Student: How does a small helical binder cover greasy side chains on a histidine kinase from Bacteroidota while also suiting the charged groups around them?

The target sequence is: MKSVKHILARKGSAVIAVPATTTVFNVLQLMAEKNIGSVVVTEDGNYLGLVTERDYARKIILMGRHSDDTTAGDIISNDLPHITPKTSVDDCMLLMSENNIRYLPVFDDTDHLCGIVSINDVVYETIHSQREQIDQLHSYIHQ

The starting minibinder is: MVSEETLIRLGRYAIRALRLYGPEMVEKIEHAADELVRVARRQGMSEEAASRAIAEIMREIRR

The two are predicted to dock like this:
């Protein structure tokens, strides 16, 4: 069974982070430049939460706010479930489905942020795991 | 200051993000595009560059 550790080994564990004082406009620019849907928000090197594309939609656009006078800290998501490198890919998919979320912050056993897992990462691992099972069955059948 | 290319990319990103969150967000796509262009103009983008950028962003909305 594949776990978050496998995801991070494949994609890398680097996180894109911004200070809480970063304007939402600059967060969007960073997300567009990096082709990512979330950024980590930090204060003095400490994890505060994420800002996601959902936060922009719901907390800026729906609320009629302006992206240049609001900050990452103003629209932060800090109530996302935390996962560990040992969390299974299946449990990630369940957490994302049950909470209607697309991103999970990964914390190691010293409580340090060590990565972000996206729904795309989970889907990728699920599809490739299923393809491996199909290939193994084909090899077995053709013995 | 944001470049014309960056503003177009940002607008396309915003459209994709809003479409993920249902039909009520589709109604807000033009407001989002206008807001991004207005911010770029306040940061010094020329009217000509902004006009080209909004035209490209609006083409994405219609697709």

Tutor: It has to match both shape and charge, here using two helices. All the structures and binding effects we discuss are computed, and would need experiments to confirm them.

Student: Binder Arg16, in the first helix, only grazes target Asn35. What is the net effect of Arg16Tyr on binding?

Tutor: A predicted net loss. The mutant has no reliable bound model, so its contacts cannot tell us why.

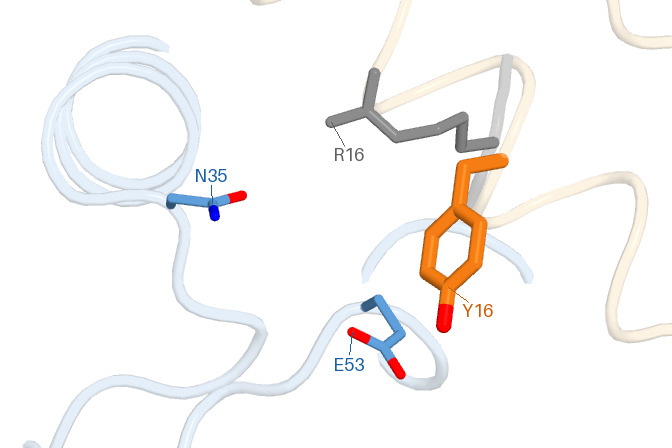
Arg16Tyr near target Asn35 and Glu53, with the old side chain gray, the new one orange and target residues blue. Each close-up shows one of several predicted models, with close polar atoms joined by dashes; only those that persist from model to model count as bonds in the text.

Student: Binder Val2 lies in a loop against target Phe25. Does Val2Phe strengthen binding?

Tutor: No, predicted binding gets weaker. The binder's placement becomes uncertain, perhaps because this spot does not suit a bulky ring.

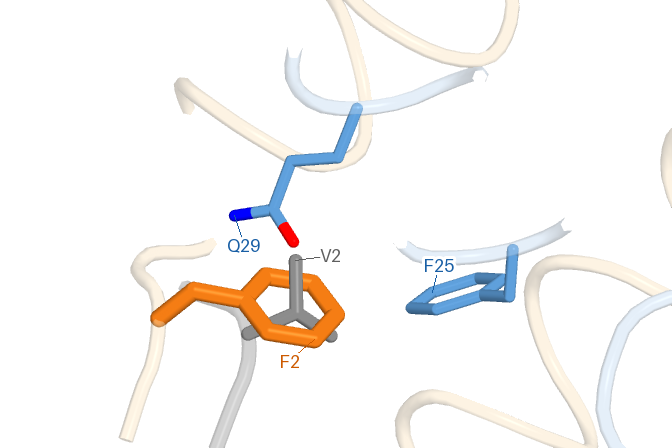
Val2Phe beside target Phe25 and Gln29.

Student: In the second helix, binder Val39 rests on target Phe25 and Asp68. Gain, loss or no change from Val39Lys?

Tutor: A large predicted loss, with no dependable bound arrangement. Lysine could in principle pair with the aspartate, but putting a long, charged chain against the aromatic ring probably costs more.

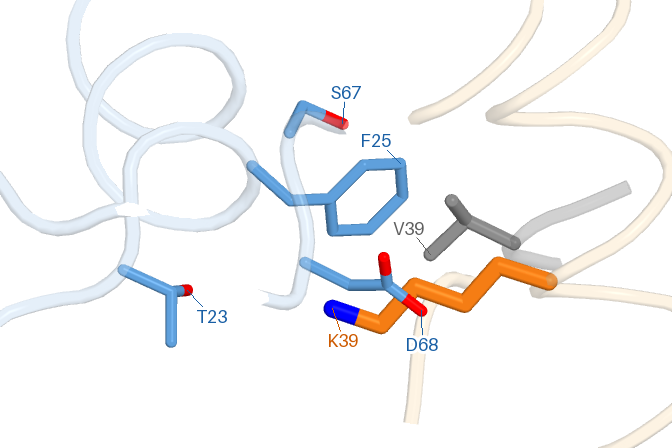
Val39Lys overlaid on the earlier design's pose, with target Thr23, Phe25, Ser67 and Asp68.

Student: Binder Gln43, a turn further along, also meets target Phe25. What is the net effect of Gln43Val?

Tutor: A computed loss, and the complex is no longer modelled with confidence. Valine is greasier, but may be too short to reach the ring.

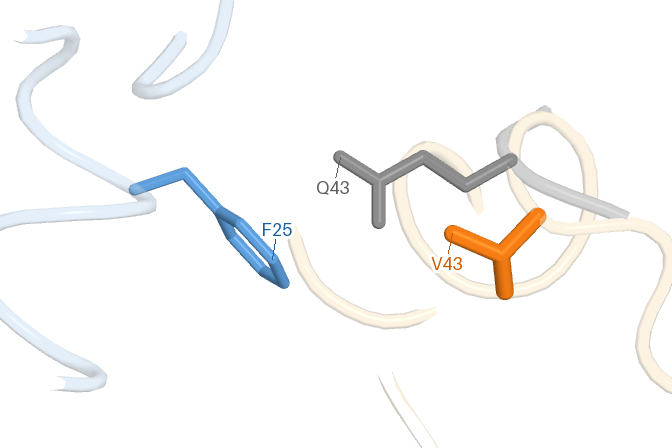
Val43 from Gln43Val overlaid on the earlier design's pose, beside target Phe25.

Student: Binder Glu35, in the second helix, touches target His66 and hydrogen bonds to the backbone and side chain of target Ser67, near the like charge of Asp68. Does Glu35Asp strengthen binding?

Tutor: Yes, it is predicted to. Those interactions all persist, including the nearby like charge, and binder Arg38 now leans on target His66. The shorter acid may hold the same hydrogen bonds while giving up less freedom of movement. This becomes the best design so far.

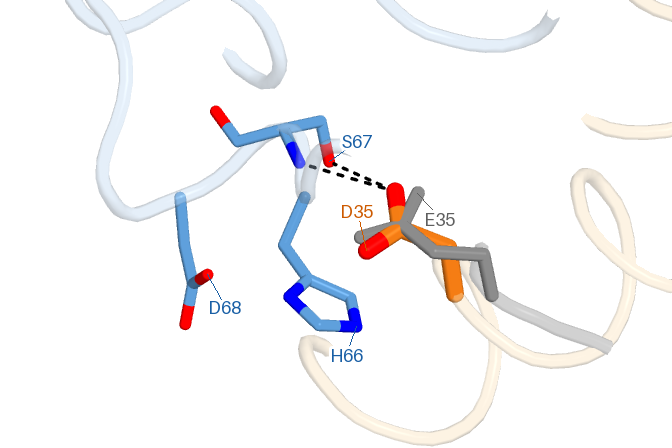
Glu35Asp with target His66, Ser67 and Asp68.

Student: Binder Leu10, in the first helix, sits against target Phe25, Leu28 and Gln29. Gain, loss or no change from adding Leu10Ile?

Tutor: A predicted gain, so it is carried forward. Isoleucine meets the same residues, which leaves the gain unexplained, though its different branching may fit them better.

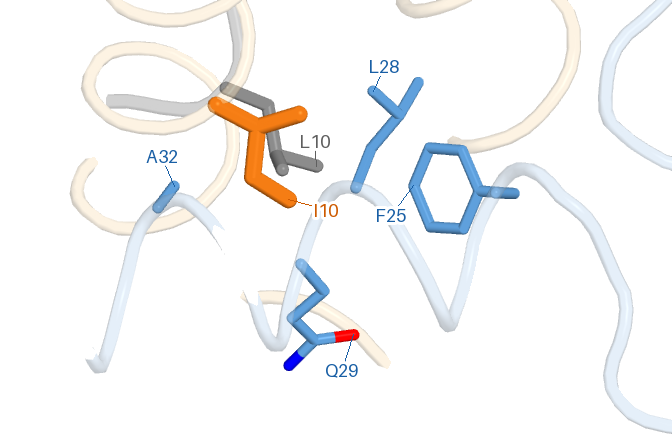
Leu10Ile with target Phe25, Leu28, Gln29 and Ala32.

Student: In the second helix, binder His31 touches target Ile61 and Gly64 and hydrogen bonds to the Arg65 backbone, while binder Val39 meets target Phe25 and Asp68. What is the net effect of His31Met + Val39Leu?

Tutor: A large computed loss, leaving no trustworthy pose. Methionine cannot replace histidine's hydrogen bond, and leucine may crowd valine's spot. Either substitution could be responsible.

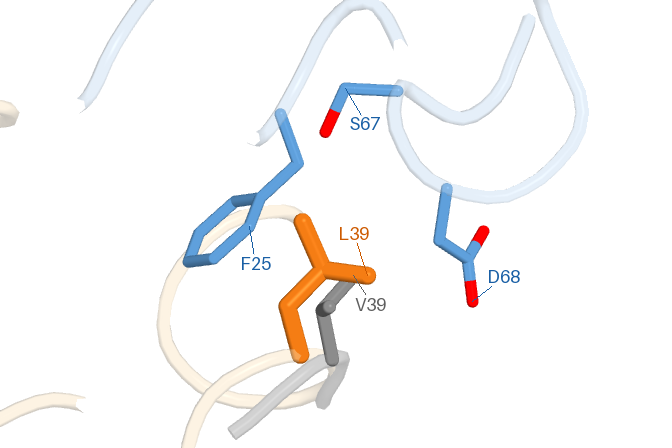
Val39Leu with target Phe25, Ser67 and Asp68.

Student: Binder Leu20, in the first helix, just brushes target Glu53 and Arg102. Does Leu20Glu strengthen binding?

Tutor: No, predicted binding stays about the same. The glutamate forms a salt bridge with target Arg102 but also approaches the negative Glu53, so attraction and repulsion may cancel. This mutant is set aside.

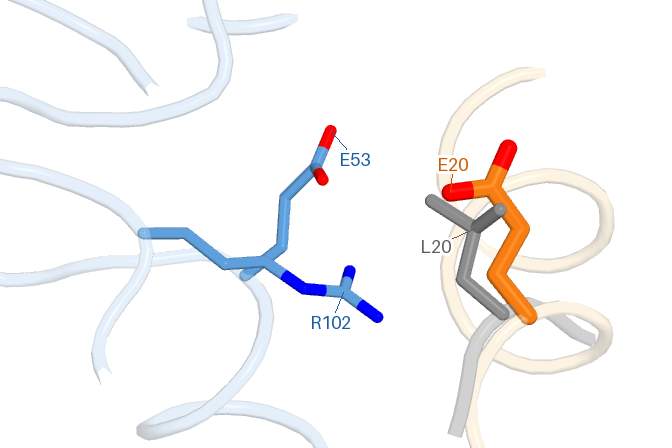
Leu20Glu with target Glu53 and Arg102.

Student: Binder Leu7, in the first helix, hardly reaches target Phe25, whereas binder Leu36, in the second, lies against it. Gain, loss or no change from Leu7Phe + Leu36Ser?

Tutor: A large predicted loss, without a credible bound structure. Small, polar serine probably removes hydrophobic cover from the ring, although the added phenylalanine could also interfere.

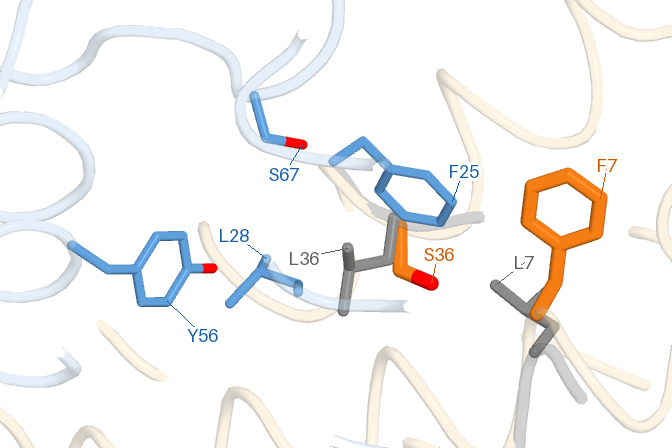
Leu7Phe + Leu36Ser with target Phe25, Leu28, Tyr56 and Ser67.

Student: Binder Leu18, in the first helix, contacts target Tyr56, Ala57 and Ile61. What is the net effect of Leu18Val?

Tutor: A large loss in modelled binding. Valine keeps target Tyr56 and Ile61 but misses Ala57, and binder Thr6 parts from target Gln29. Leucine's reach seems necessary to fill this hydrophobic patch.

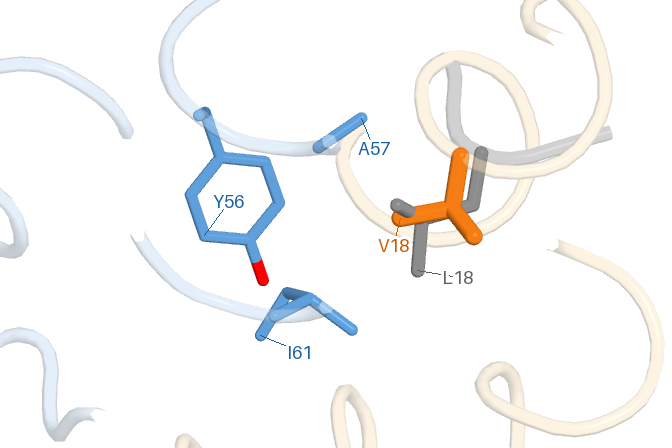
Leu18Val with target Tyr56, Ala57 and Ile61.

Student: Binder Ala14, one turn earlier, touches target Tyr56. Does Ala14Leu strengthen binding?

Tutor: No, binding is expected to weaken. Leucine adds contact with target Leu28, but binder Tyr13 loses that residue and binder Leu18 loses target Ile61. The extra bulk appears to displace its neighbours.

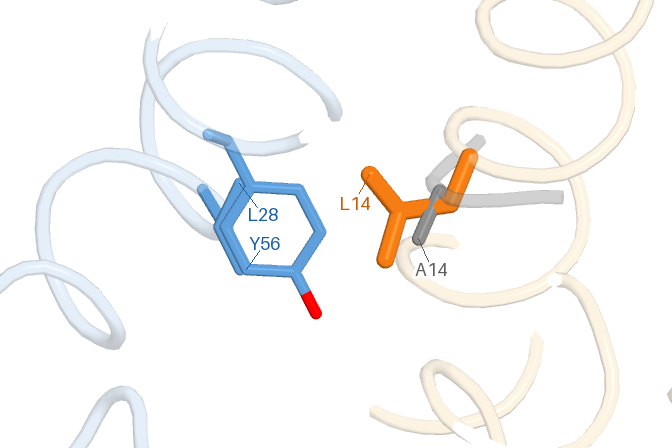
Ala14Leu with target Leu28 and Tyr56.

Student: Binder Thr6, early in the first helix, rests on target Gln29. Gain, loss or no change from Thr6Ser?

Tutor: Essentially no change is predicted. Serine only skims the glutamine, suggesting that this contact contributes little by itself. Threonine stays.

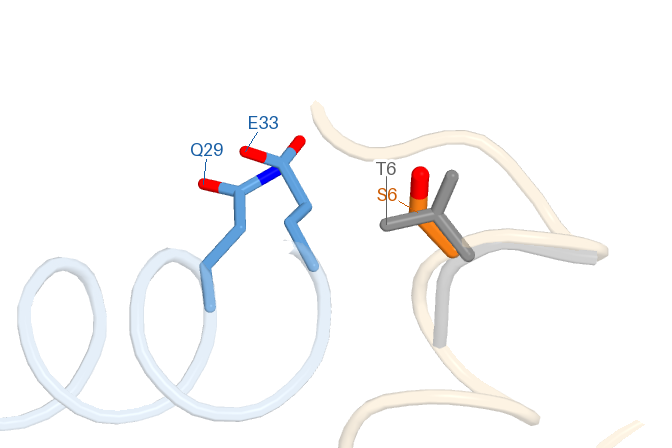
Thr6Ser with target Gln29 and Glu33.

Student: Back to binder Leu36, against target Phe25. What is the net effect of Leu36Met?

Tutor: A computed net loss. Methionine leaves that ring and makes only faint contact with target Tyr56. Being hydrophobic is apparently insufficient here without leucine's shape.

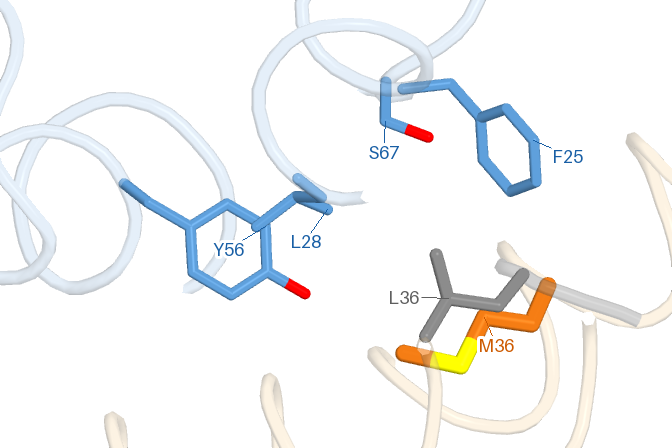
Leu36Met with target Phe25, Leu28, Tyr56 and Ser67.

Student: Binder Ala14 meets target Tyr56, and binder Arg38, in the second helix, touches target His66 and forms a salt bridge with Asp68. Does Ala14Val + Arg38His strengthen binding?

Tutor: No, predicted binding gets weaker. Histidine retains target His66 but loses the salt bridge. Valine reaches target Leu28, while binder Tyr13 and Leu18 lose the same contacts as with Ala14Leu. Both substitutions may contribute.

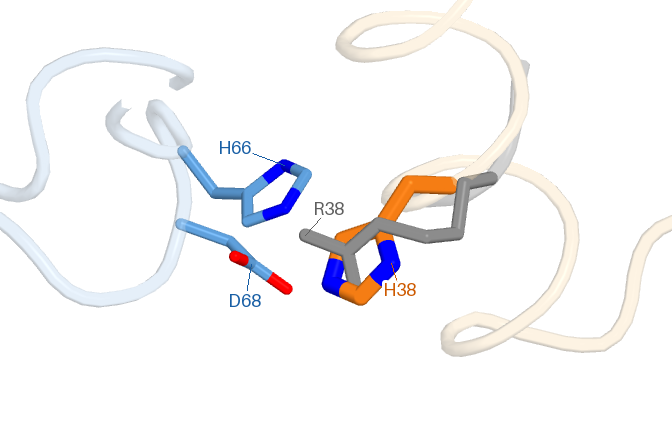
Arg38His with target His66 and Asp68.

Student: Binder Ile10 lies against target Phe25, Leu28 and Gln29. Gain, loss or no change from Ile10Met?

Tutor: A predicted gain. Methionine keeps those partners and extends to target Ala32, while binder Leu36 picks up target Leu28. A longer, flexible chain may follow this surface more closely. This is now the best design so far.

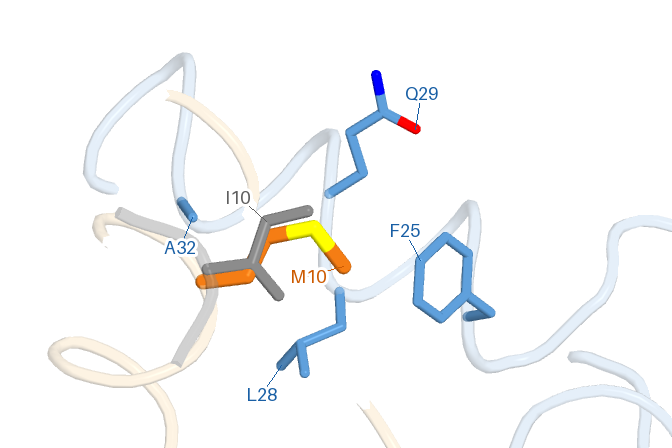
Ile10Met with target Phe25, Leu28, Gln29 and Ala32.

Student: Binder Tyr13, in the first helix, touches target Leu28, Met31, Ala32 and Ile36, hydrogen bonding to the Ile36 backbone and to Glu53. Binder Leu20 grazes that same glutamate. What is the net effect of Tyr13Ile + Leu20Glu?

Tutor: A computed net gain, and both are kept. Isoleucine gives up the hydrogen bonds but nestles among target Leu28, Met31, Ala32, Glu53 and Tyr56. Binder Glu20 forms salt bridges with target Arg54 and Arg102, and binder Arg16 pairs with target Glu53. Leu20Glu alone makes little difference in an earlier design, so removing tyrosine may let these charges pair up, but Tyr13Ile is not examined separately.

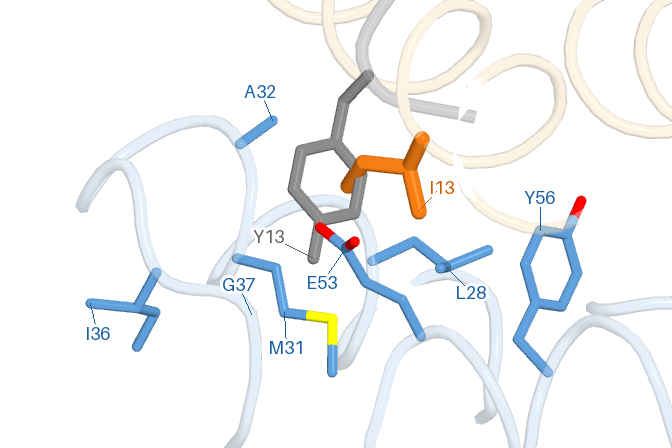
Tyr13Ile with target Leu28, Met31, Ala32, Ile36, Gly37, Glu53 and Tyr56.

Student: Binder Met10 now contacts target Phe25, Leu28 and Gln29. Does Met10Leu strengthen binding in this setting?

Tutor: No, modelled binding gets weaker. Leucine loses target Gln29, as do binder Val2 and Thr6. It does reach that residue in the starting design, so methionine's advantage probably lies in overall fit.

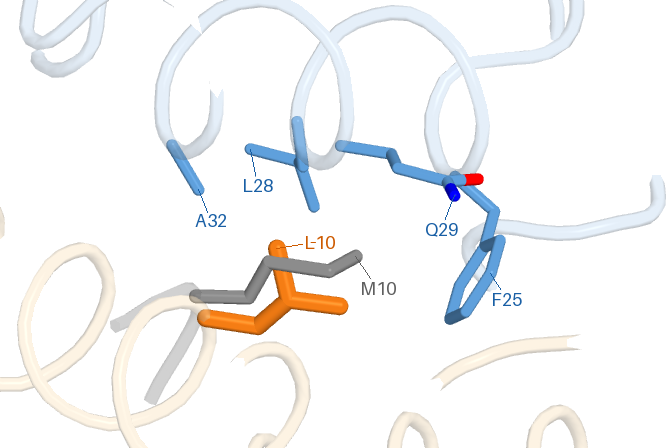
Met10Leu with target Phe25, Leu28, Gln29 and Ala32.

Student: Binder Ala17, in the first helix, touches target Glu53. Gain, loss or no change from Ala17Ile?

Tutor: No appreciable change is predicted. Isoleucine also reaches target Arg54 and Ala57, but covering charged groups with a greasy chain may bring little benefit. Alanine stays.

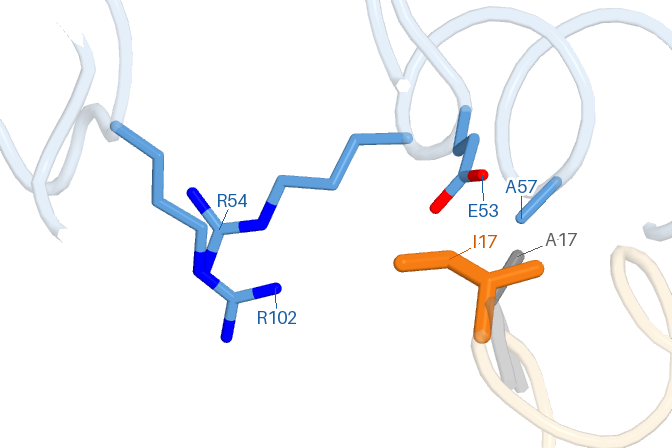
Ala17Ile with target Glu53, Arg54, Ala57 and Arg102.

Student: Binder Val2 now touches target Phe25 and Gln29. What is the net effect of Val2Trp?

Tutor: A predicted net loss. Tryptophan keeps both partners, but binder Thr6 loses target Gln29. As with phenylalanine, a large ring may disturb how this end of the binder sits.

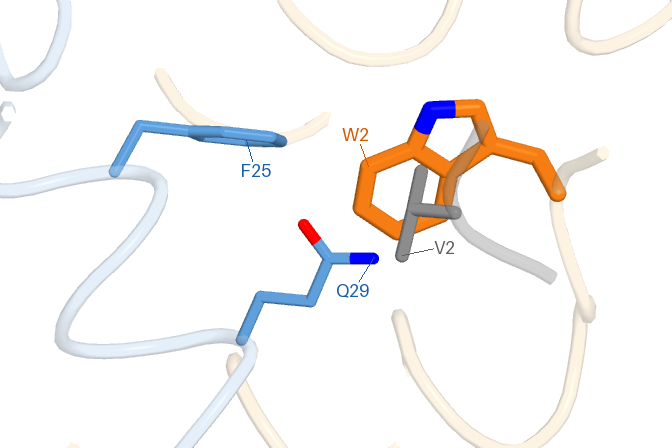
Val2Trp with target Phe25 and Gln29.

Student: Which design is best overall?

Tutor: The one carrying Leu10Met + Tyr13Ile + Leu20Glu + Glu35Asp. Its predicted binding is far better than that of the starting design, and its interface is modelled with confidence.

Its sequence is: MVSEETLIRMGRIAIRALREYGPEMVEKIEHAADDLVRVARRQGMSEEAASRAIAEIMREIRR

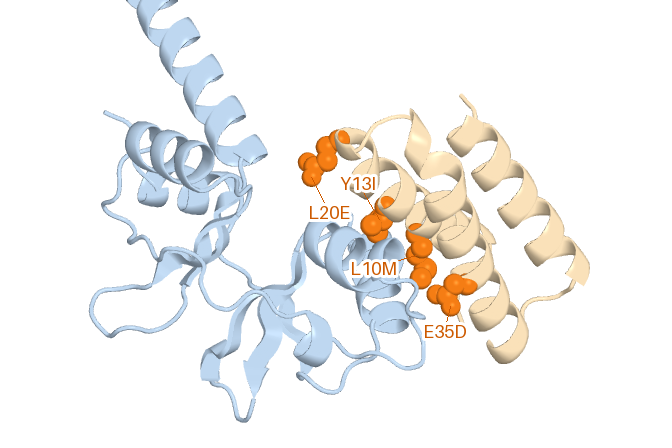
The whole final complex, with the target pale blue, the binder pale orange and side chains that differ from the start as orange spheres.

Student: So what does this target want from a binder?

Tutor: The predictions favor a closely fitted hydrophobic centre. Binder position 10 prefers methionine against target Phe25, Leu28 and Gln29, while binder Leu36 and Val39 also cover target Phe25. Binder position 18 needs leucine's reach toward target Ala57 and Ile61. Isoleucine suits binder position 13, at least alongside Glu20.

Around that centre, they favor matched polar groups: binder Asp35 hydrogen bonding to target Ser67, binder Glu20 facing target Arg54 and Arg102, and binder Arg16 and Arg38 pairing with target Glu53 and Asp68, respectively.

On the binder, they argue against aromatic rings at positions 2 and 16, extra bulk at 14, valine at 18 or 43, methionine at 36 and lysine at 39. A larger side chain that touches more of the target is not necessarily favored, especially when its neighbours lose their own contacts.